# Reading a Minibinder Against a Gene Transfer Agent Family Protein, Swap by Swap

The target is a gene transfer agent family protein from Devosia.

Target sequence: MSRSGKTPPLDWADGTYEFALGWGELSELQDACNAGPFVVLARLASSQWRIEDVATTIRLGLIGSGVDPAKALKLIKTYVEARPQDLVVNASFARGILETSIVGAPEEPPGEPKRRRAKKASD

Starting minibinder: SQEEIEERKNSALISLLKIFLFIKKKVDNMSKNHPLYDFLAQGKEEFKEFHINFTKDFIEILKKGKSKRSKEMLKFAKEVLKYLQ

Modelled complex:
Amino acid sequence: MSRSGKTPPLDWADGTYEFALGWGELSELQDACNAGPFVVLARLASSQWRIEDVATTIRLGLIGSGVDPAKALKLIKTYVEARPQDLVVNASFARGILETSIVGAPEEPPGEPKRRRAKKASD
Amino acid sequence: SQEEIEERKNSALISLLKIFLFIKKKVDNMSKNHPLYDFLAQGKEEFKEFHINFTKDFIEILKKGKSKRSKEMLKFAKEVLKYLQ
Repeated sequence: MSRSGKTPPLDWADGTYEFALGWGELSELQDACNAGPFVVLARLASSQWRIEDVATTIRLGLIGSGVDPAKALKLIKTYVEARPQDLVVNASFARGILETSIVGAPEEPPGEPKRRRAKKASD
Repeated sequence: SQEEIEERKNSALISLLKIFLFIKKKVDNMSKNHPLYDFLAQGKEEFKEFHINFTKDFIEILKKGKSKRSKEMLKFAKEVLKYLQ
């Protein structure tokens, strides 16, 4: 596994979703939040977050894991923007999603026993 | 529907605790040569306090529950807290 920043399936909002921010999503997050991903994560971890940090991280996490962008936006409108009473919980989710993307999550493609040897040989 | 909403919120919080465990295990085993090591090592102590306090607050909420599921969630949350500390 060369890279993995996808969460396991998580119960959120109306269902179960995976979340991942790849390079494109991280770049868009940086533009939308006017701050690099490390700064956004630090804000989420310290109660200094902006509502855009929360909403954008979750939205892009959905998109990066394969959710259609229109559906992701609709989920944000329904379960984040329309529910300010849930902002602290959603901020915790945003923090977890972004942290997972930076740290990475385990990923095991089943049928790749040779990949570990190929990776060492191809360094 | 009120009960369904609360159960989904608690289920989401359990999912978040699983992320805290995953992150701690990954960072604890991370190579010092990893490109993000310095960032994650610096943030580890700041995030450790957040993860611990979040879990403690969730435990207090779960203690108020009476269902078998709430008691199972409480047991899991206490194990997470022990591991994070």

Everything that follows, the structures and the binding outcomes alike, is computed from predicted models of the interface and not measured.

1. The first variant is S11H. For S11H, binding to the target is predicted to be about steady against the parent, meaning the best design so far. Binder Ser11 sits on helix 1, where it hydrogen-bonds to target Asp11 and rests against it. His11 only grazes that aspartate. The pose also shifts, and three neighbors on the same helix lose contacts: Arg8 its hydrogen bond to the backbone of target Ala13, Lys9 its salt bridge with target Asp86, and Ala12 its packing on target Phe93. The contacts alone don't say why these losses cost so little. The parent stays as it is.

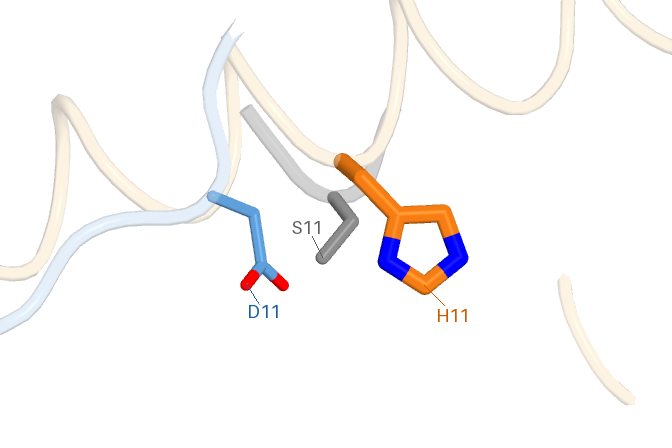
Close-up of S11H, with the old side chain in gray, the new one in orange and the target's Asp11 in blue. In every panel, a dashed line is a polar contact in that particular model; the text follows the consensus of the predictions, so the two can differ.

2. Next come two swaps together, A12L + F54Y. So, this variant versus the parent: the model has the variant binding weaker. Binder Ala12, on helix 1, packs on target Phe93, and binder Phe54, on helix 2, packs on target Ser92. After the swaps, neither new side chain settles into a position the model trusts. Leucine is bulkier than alanine, and tyrosine adds a polar hydroxyl to phenylalanine's ring, so either could be the misfit. Made together, they can't be told apart. The parent is kept.

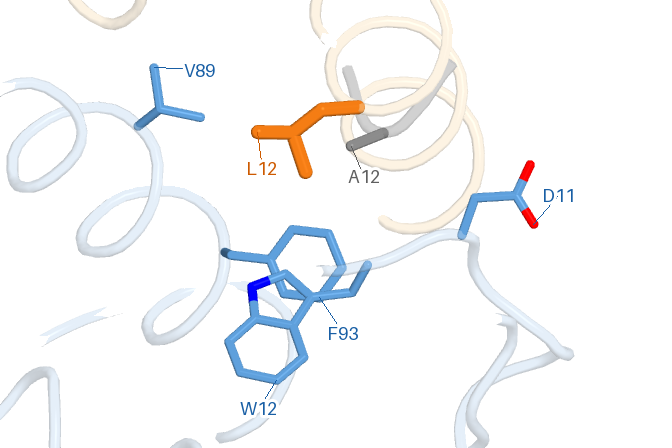
Close-up of A12L, with target residues Asp11, Trp12, Val89 and Phe93.

3. Now F22R, a large change in character on helix 1. Binding strength for the F22R variant seems roughly level with the parent, by prediction. Phe22 packs on target Gly104, Ala105 and Pro106. Arg22 has only glancing contact with target Pro8, Thr100 and Pro106. The pose shifts, and the trade runs both ways: binder Phe39 gains target Ala42 and binder Glu46 gains target Ser46, while Arg8 loses its hydrogen bond to the backbone of Ala13, Phe47 loses Leu41 and Phe50 loses Arg95. Those gains may offset the losses. The swap is not carried forward.

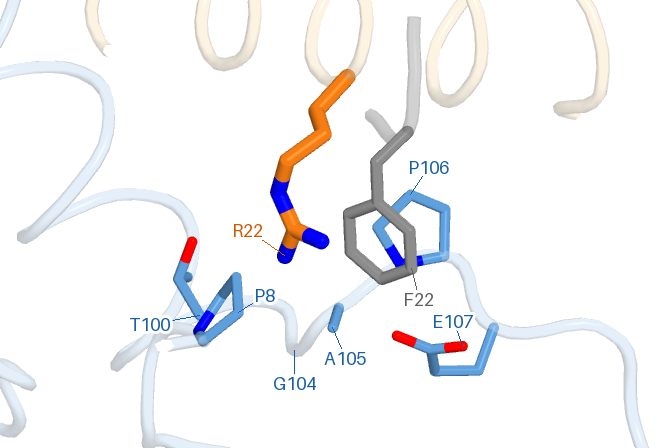
Close-up of F22R, with target residues Pro8, Thr100, Gly104, Ala105, Pro106 and Glu107.

4. The same kind of exchange, on helix 2 this time: F47R. For F47R, binding to the target is predicted to be much higher. Phe47 packs on target Leu41, Ala45, Arg95 and Glu99. Arg47 touches only Arg95 and Glu99, and lightly, so the gain can't come from more contact at this position. One plausible reason is charge, since a positive side chain suits the negative Glu99. Around it the pose shifts: binder Glu46 forms a salt bridge with target Arg95, Ser15 packs on Asp11 and Met30 on Val103, while Lys9 loses its salt bridge with Asp86 and Phe22 its contact with Ala105. F47R is carried forward, and this variant becomes the parent.

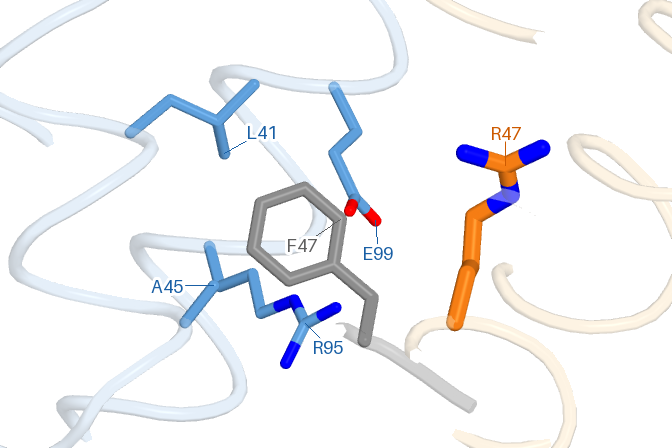
Close-up of F47R, with target residues Leu41, Ala45, Arg95 and Glu99.

5. On that new parent, two swaps to glycine: S11G + F50G. So, the variant versus the parent: it is predicted to bind far weaker. Gly11 loses the serine's hydrogen bond and only skims target Asp11. Gly50, on helix 2, has no lasting contact, where Phe50 packed on target Arg95. Elsewhere, Ser15 lets go of Asp11, Met30 of Val103, and Glu46 loses its salt bridge with Arg95. Glycine has no side chain to offer, which probably hurts, but the pair leaves open which position matters more. Neither swap is kept.

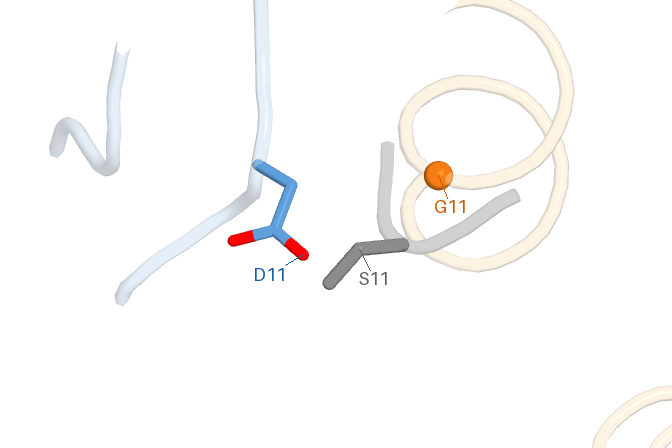
Close-up of S11G, with the target's Asp11.

6. Two modest swaps on helix 1 follow, I19L + I23V. Binding strength for this variant seems higher than for the parent, a plain predicted gain. Ile19 packs on target Leu10 and Gly96, and Leu19 keeps both and adds Thr7. Val23 stays packed on target Glu99, as Ile23 was. Binder His34 gains a hydrogen bond to the backbone of target Val103, while Met30 loses its packing on that valine. Leucine's different branching may reach Thr7 better, though the two swaps share the credit. Both are carried forward, and the parent is now this variant.

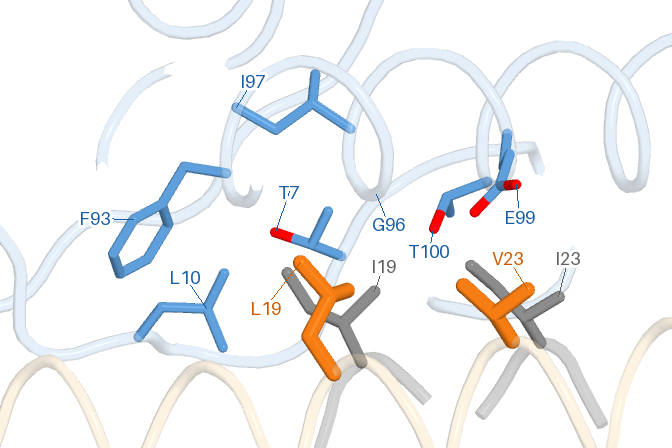
Close-up of I19L + I23V, with target residues Thr7, Leu10, Phe93, Gly96, Ile97, Glu99 and Thr100.

7. Near the start of helix 1 comes R8M. For R8M, binding to the target is predicted to hold about steady. In this parent, Arg8 only brushes target Ala13 and Asp14. Met8 does the same and also reaches the edge of target Tyr79. The charge on Arg8 seems to be doing little here, so losing it costs little. The parent keeps its arginine.

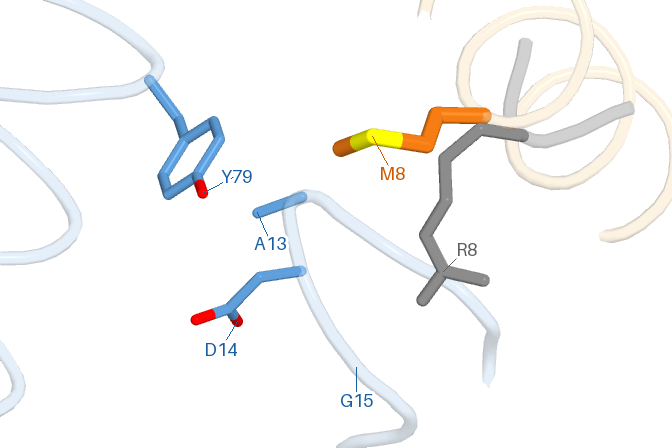
Close-up of R8M, with target residues Ala13, Asp14, Gly15 and Tyr79.

8. The next pair is S15G + F76E. So, the variant versus the parent: the model has it binding far weaker. Binder Ser15 packs on target Leu10 and Asp11 and hydrogen-bonds to the backbone of Asp11. Gly15 has no side chain to make that bond and merely grazes Leu10, Asp11 and Phe93. Nearby, Ala12 loses its packing on Phe93. Position 76, on helix 3, has no lasting target contact before or after. The lost hydrogen bond is a likely part of the story, but a new charge at 76 could also disturb the binder itself, so the blame stays shared. The parent stands.

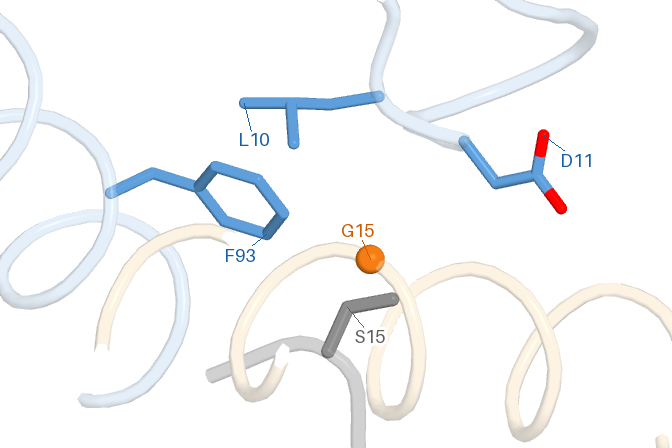
Close-up of S15G, with target residues Leu10, Asp11 and Phe93.

9. Back to position 19, with L19H. Binding strength for the L19H variant seems far lower than for the parent, again by prediction. Leu19 packs on target Thr7, Leu10 and Gly96. His19 finds no placement the model is sure of. Histidine's ring is polar, and that probably suits this largely nonpolar spot poorly. Leu19 is retained.

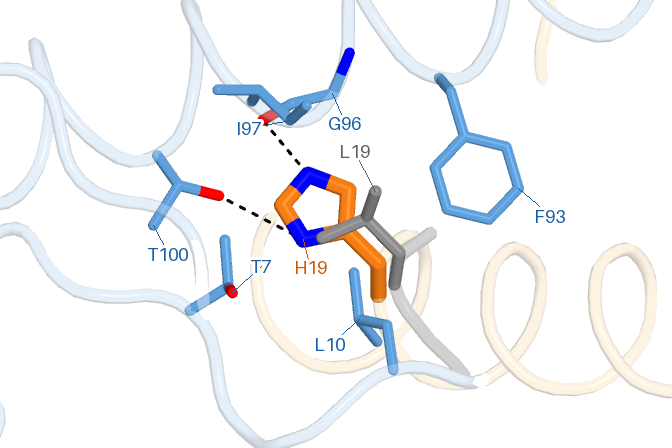
Close-up of L19H, with target residues Thr7, Leu10, Phe93, Gly96, Ile97 and Thr100.

10. Position 47 comes up again, as R47V. For R47V, binding to the target is predicted to be much lower. Arg47 now makes a salt bridge with target Glu99. Val47 can't, and packs on target Arg95 instead. Two neighbors on helix 2 lose that same arginine: Glu46 its salt bridge, Phe50 its packing. The likeliest reason is the missing positive charge. Phenylalanine, the earlier uncharged residue here, also ranks below arginine. The parent keeps Arg47.

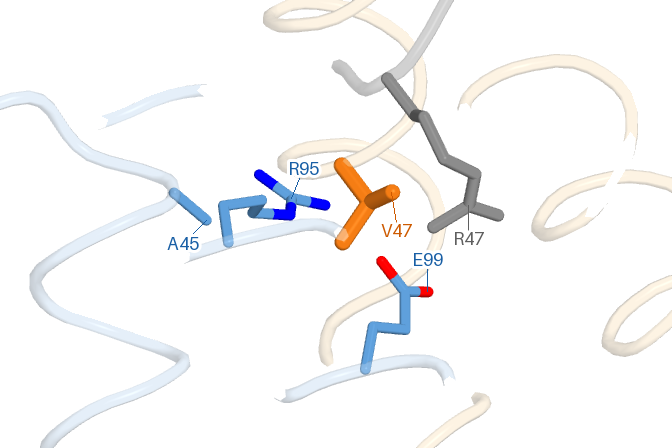
Close-up of R47V, with target residues Ala45, Arg95 and Glu99.

11. In the loop between helices 1 and 2, the swap is L36A. So, the L36A variant versus the parent: the variant is predicted to bind tighter, by a plain margin. Leu36 packs on target Phe38 and Ile102, while Ala36 keeps only Phe38. Binder His34 now packs on target Val103, and Arg47 loses its salt bridge with Glu99. On contacts at position 36 alone, this looks like a loss. Perhaps the smaller side chain gives the loop room to settle, but that is a guess. L36A is carried forward, and this variant is the new parent.

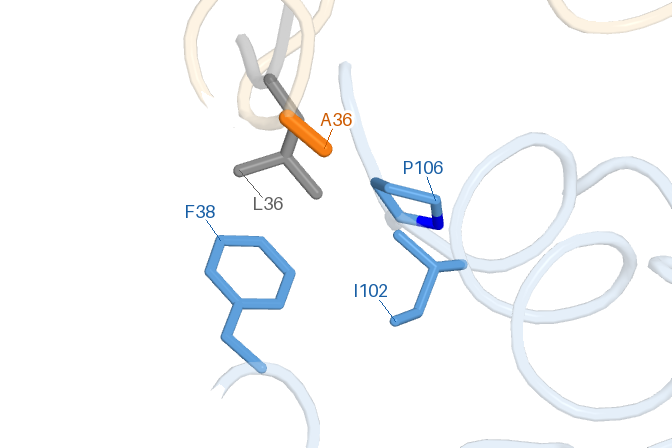
Close-up of L36A, with target residues Phe38, Ile102 and Pro106.

12. At position 15, serine gives way to the largest side chain of all: S15W. Binding strength for the S15W variant seems far lower than for the parent, in the model. Ser15 packs on target Leu10 and Asp11 and hydrogen-bonds to the backbone of Asp11. Trp15 packs on Thr7, Pro8 and Leu10, so it isn't short of contact, but the whole binder sits differently. Tryptophan is probably too big for the place serine occupies. Ser15 stays.

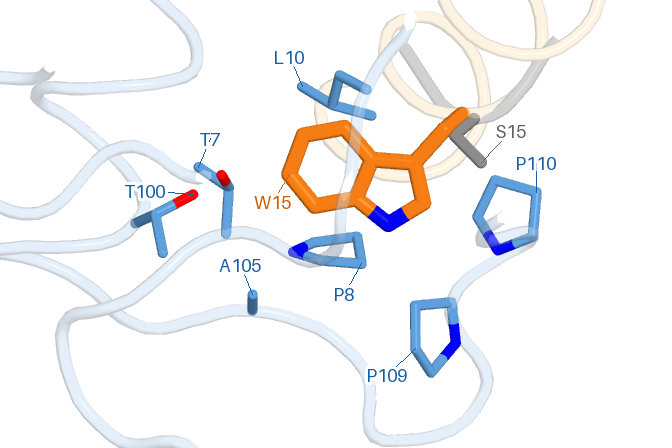
Close-up of S15W, with the old binder laid onto the new pose and target residues Thr7, Pro8, Leu10, Thr100, Ala105, Pro109 and Pro110.

13. One helical turn earlier, S11A. For S11A, binding to the target is predicted to be about steady. Ser11 hydrogen-bonds to target Asp11. Ala11 can't, but it packs on that same aspartate. The hydrogen bond therefore seems to add little, which agrees with the histidine result at this position. The parent is unchanged.

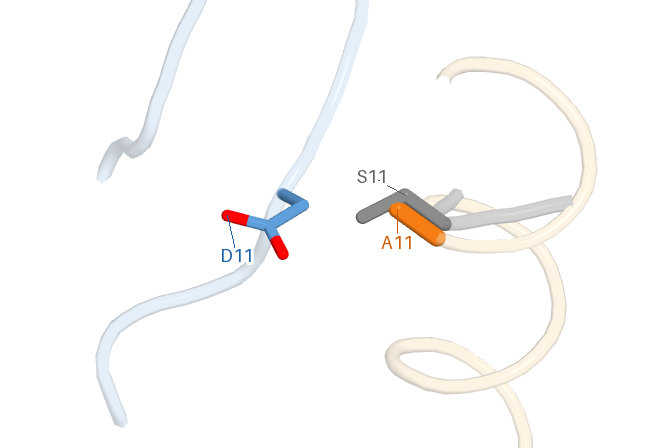
Close-up of S11A, with the target's Asp11.

14. Position 15 again, now S15R. So, the S15R variant versus the parent: it is predicted to bind far weaker. The serine's contacts with Leu10 and Asp11 are gone, its hydrogen bond included, and the model can't place Arg15 with confidence. An arginine might be expected to like a nearby aspartate, yet that attraction doesn't rescue it. As with tryptophan, size is the likelier problem. Ser15 is kept.

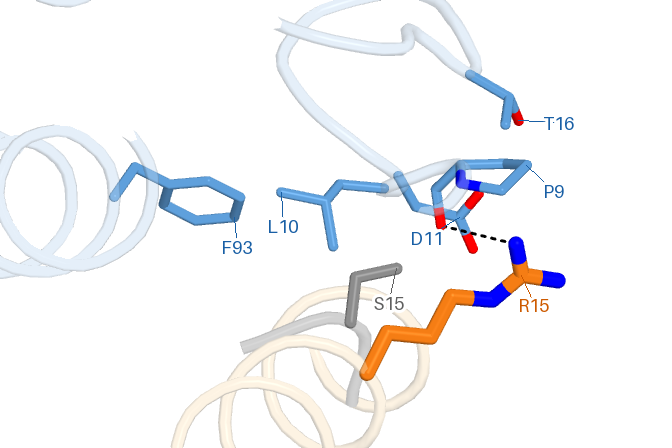
Close-up of S15R, with target residues Pro9, Leu10, Asp11, Thr16 and Phe93.

15. Toward the end of helix 1, K26Q. Binding strength for the K26Q variant seems about level with the parent, by prediction. Lys26 packs on target Val103, and so does Gln26. Binder Phe39 also picks up target Ala42. Valine is uncharged, so the lysine's charge probably has little to do there. The parent keeps Lys26.

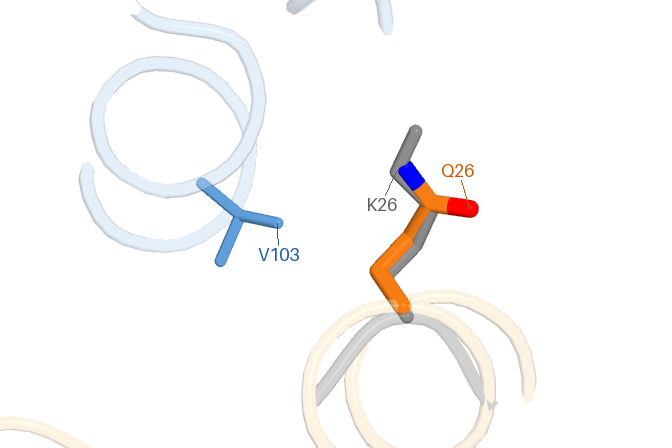
Close-up of K26Q, with the target's Val103.

16. Position 12 returns on its own, as A12G. For A12G, binding to the target is predicted to be about steady. Ala12 packs on target Phe93, whereas Gly12 just grazes Phe93 and Asp11. Binder Ser11 gains some packing on Asp11. Only a methyl group is removed, so a small effect is reasonable. The parent stays with alanine.

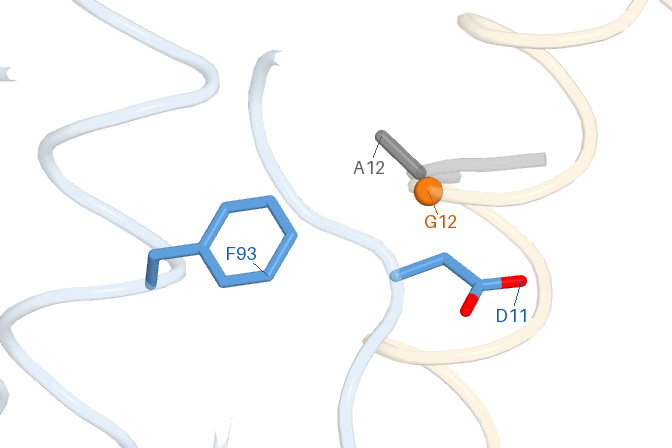
Close-up of A12G, with target residues Asp11 and Phe93.

17. On helix 2, L40P. So, the L40P variant versus the parent: the model has the variant binding far weaker. Leu40 packs on target Val103, and Pro40 has no lasting contact. Ala36 also loses Phe38, and Phe50 loses Ser92, while Ser11 gains Asp11 and Phe20 gains Ser92. Proline fits badly inside a helix, so the damage probably spreads beyond one side chain. Leu40 is retained.

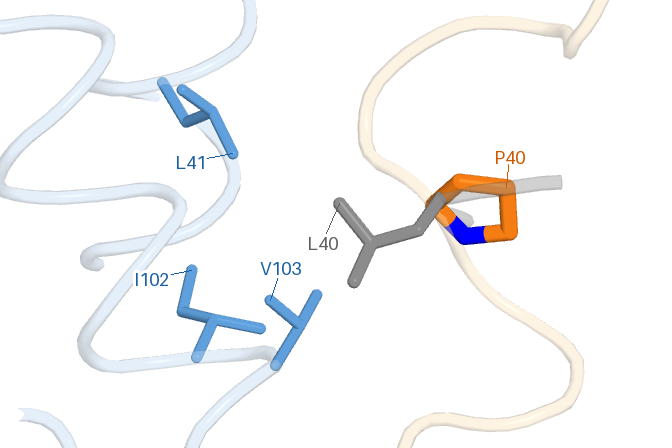
Close-up of L40P, with target residues Leu41, Ile102 and Val103.

18. Also on helix 2, E46M. Binding strength for the E46M variant seems lower than for the parent, a plain predicted drop. Glu46 holds a salt bridge with target Arg95. Met46 has no charge to offer and makes no lasting contact, and Phe50 loses its packing on Arg95 too. Some contacts appear elsewhere: Ser11 on Asp11, Phe39 on Ala42, and a salt bridge from Arg47 to Glu99. They don't make up for the loss. Glu46 stays.

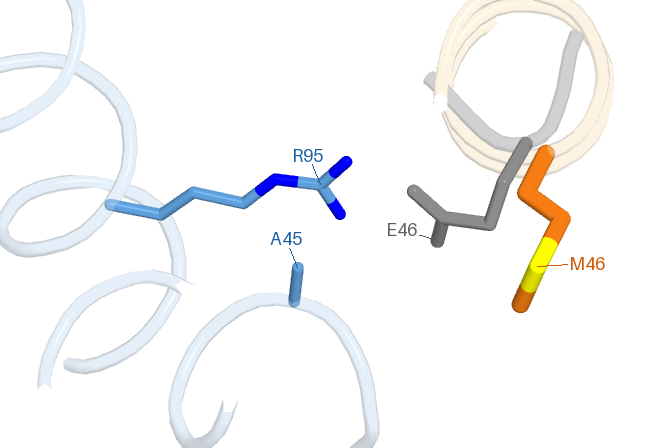
Close-up of E46M, with target residues Ala45 and Arg95.

19. Then a pair, L19S + E46R. For L19S + E46R, binding to the target is predicted to be much lower. Leu19 packs on target Thr7, Leu10, Phe93 and Gly96, and Glu46 pairs with Arg95. Neither Ser19 nor Arg46 gets a reliable position. Serine is small and polar where leucine was greasy, and Arg46 would put like charge near Arg95. Both probably hurt, in shares this pair can't divide. The parent stands.

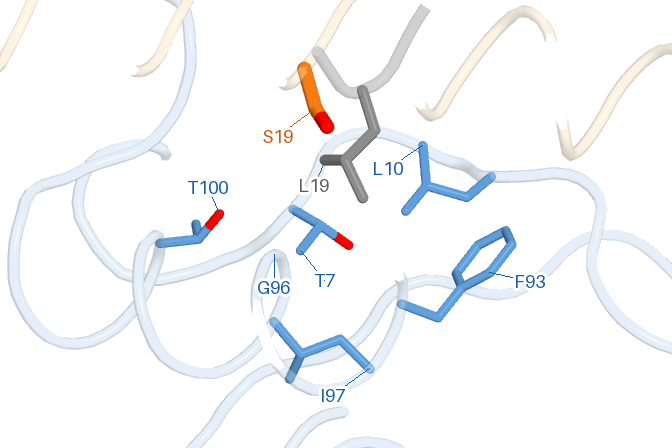
Close-up of L19S, with target residues Thr7, Leu10, Phe93, Gly96, Ile97 and Thr100.

The best design overall is therefore the L36A variant, which carries F47R, I19L, I23V and L36A together. It is predicted to bind far more tightly than the starting minibinder.

Best design: SQEEIEERKNSALISLLKLFLFVKKKVDNMSKNHPAYDFLAQGKEERKEFHINFTKDFIEILKKGKSKRSKEMLKFAKEVLKYLQ

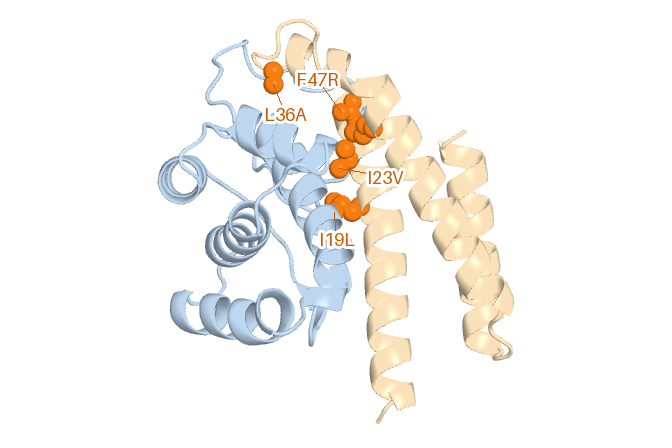
The whole final complex, with the target in pale blue, the binder in pale orange, and the side chains that differ from the start as orange spheres.

So what does this target want from a binder? The predictions favor a helix 1 with a nonpolar face. Position 19 wants a leucine against Thr7, Leu10, Phe93 and Gly96. Histidine fails there, and serine fails in company with another swap. Position 15 wants serine, small enough to fit beside Leu10 and able to hydrogen-bond to the backbone of Asp11. Tryptophan and arginine are both far worse, and glycine looks poor too, though it was only seen with a second swap.

On helix 2, charge matters most. Position 47 favors arginine over phenylalanine or valine, near Glu99, even though its salt bridge comes and goes between models. Position 46 favors glutamate, facing Arg95. Position 40 wants leucine on Val103, and proline there is to be avoided. Phe50 probably helps against Ser92 and Arg95, but its only test came paired with a swap at 11.

In the loop, alanine at 36 is favored over leucine, for reasons the contacts leave unclear. Other positions are forgiving: 11 accepts histidine or alanine, 12 accepts glycine, and 8 and 26 can lose their charge. Phe22 could become arginine at little cost, at least in the starting design. The broad lesson is to match charge at Arg95 and Glu99, keep the Leu10 side greasy and closely fitted, and not judge a swap by its contact count alone.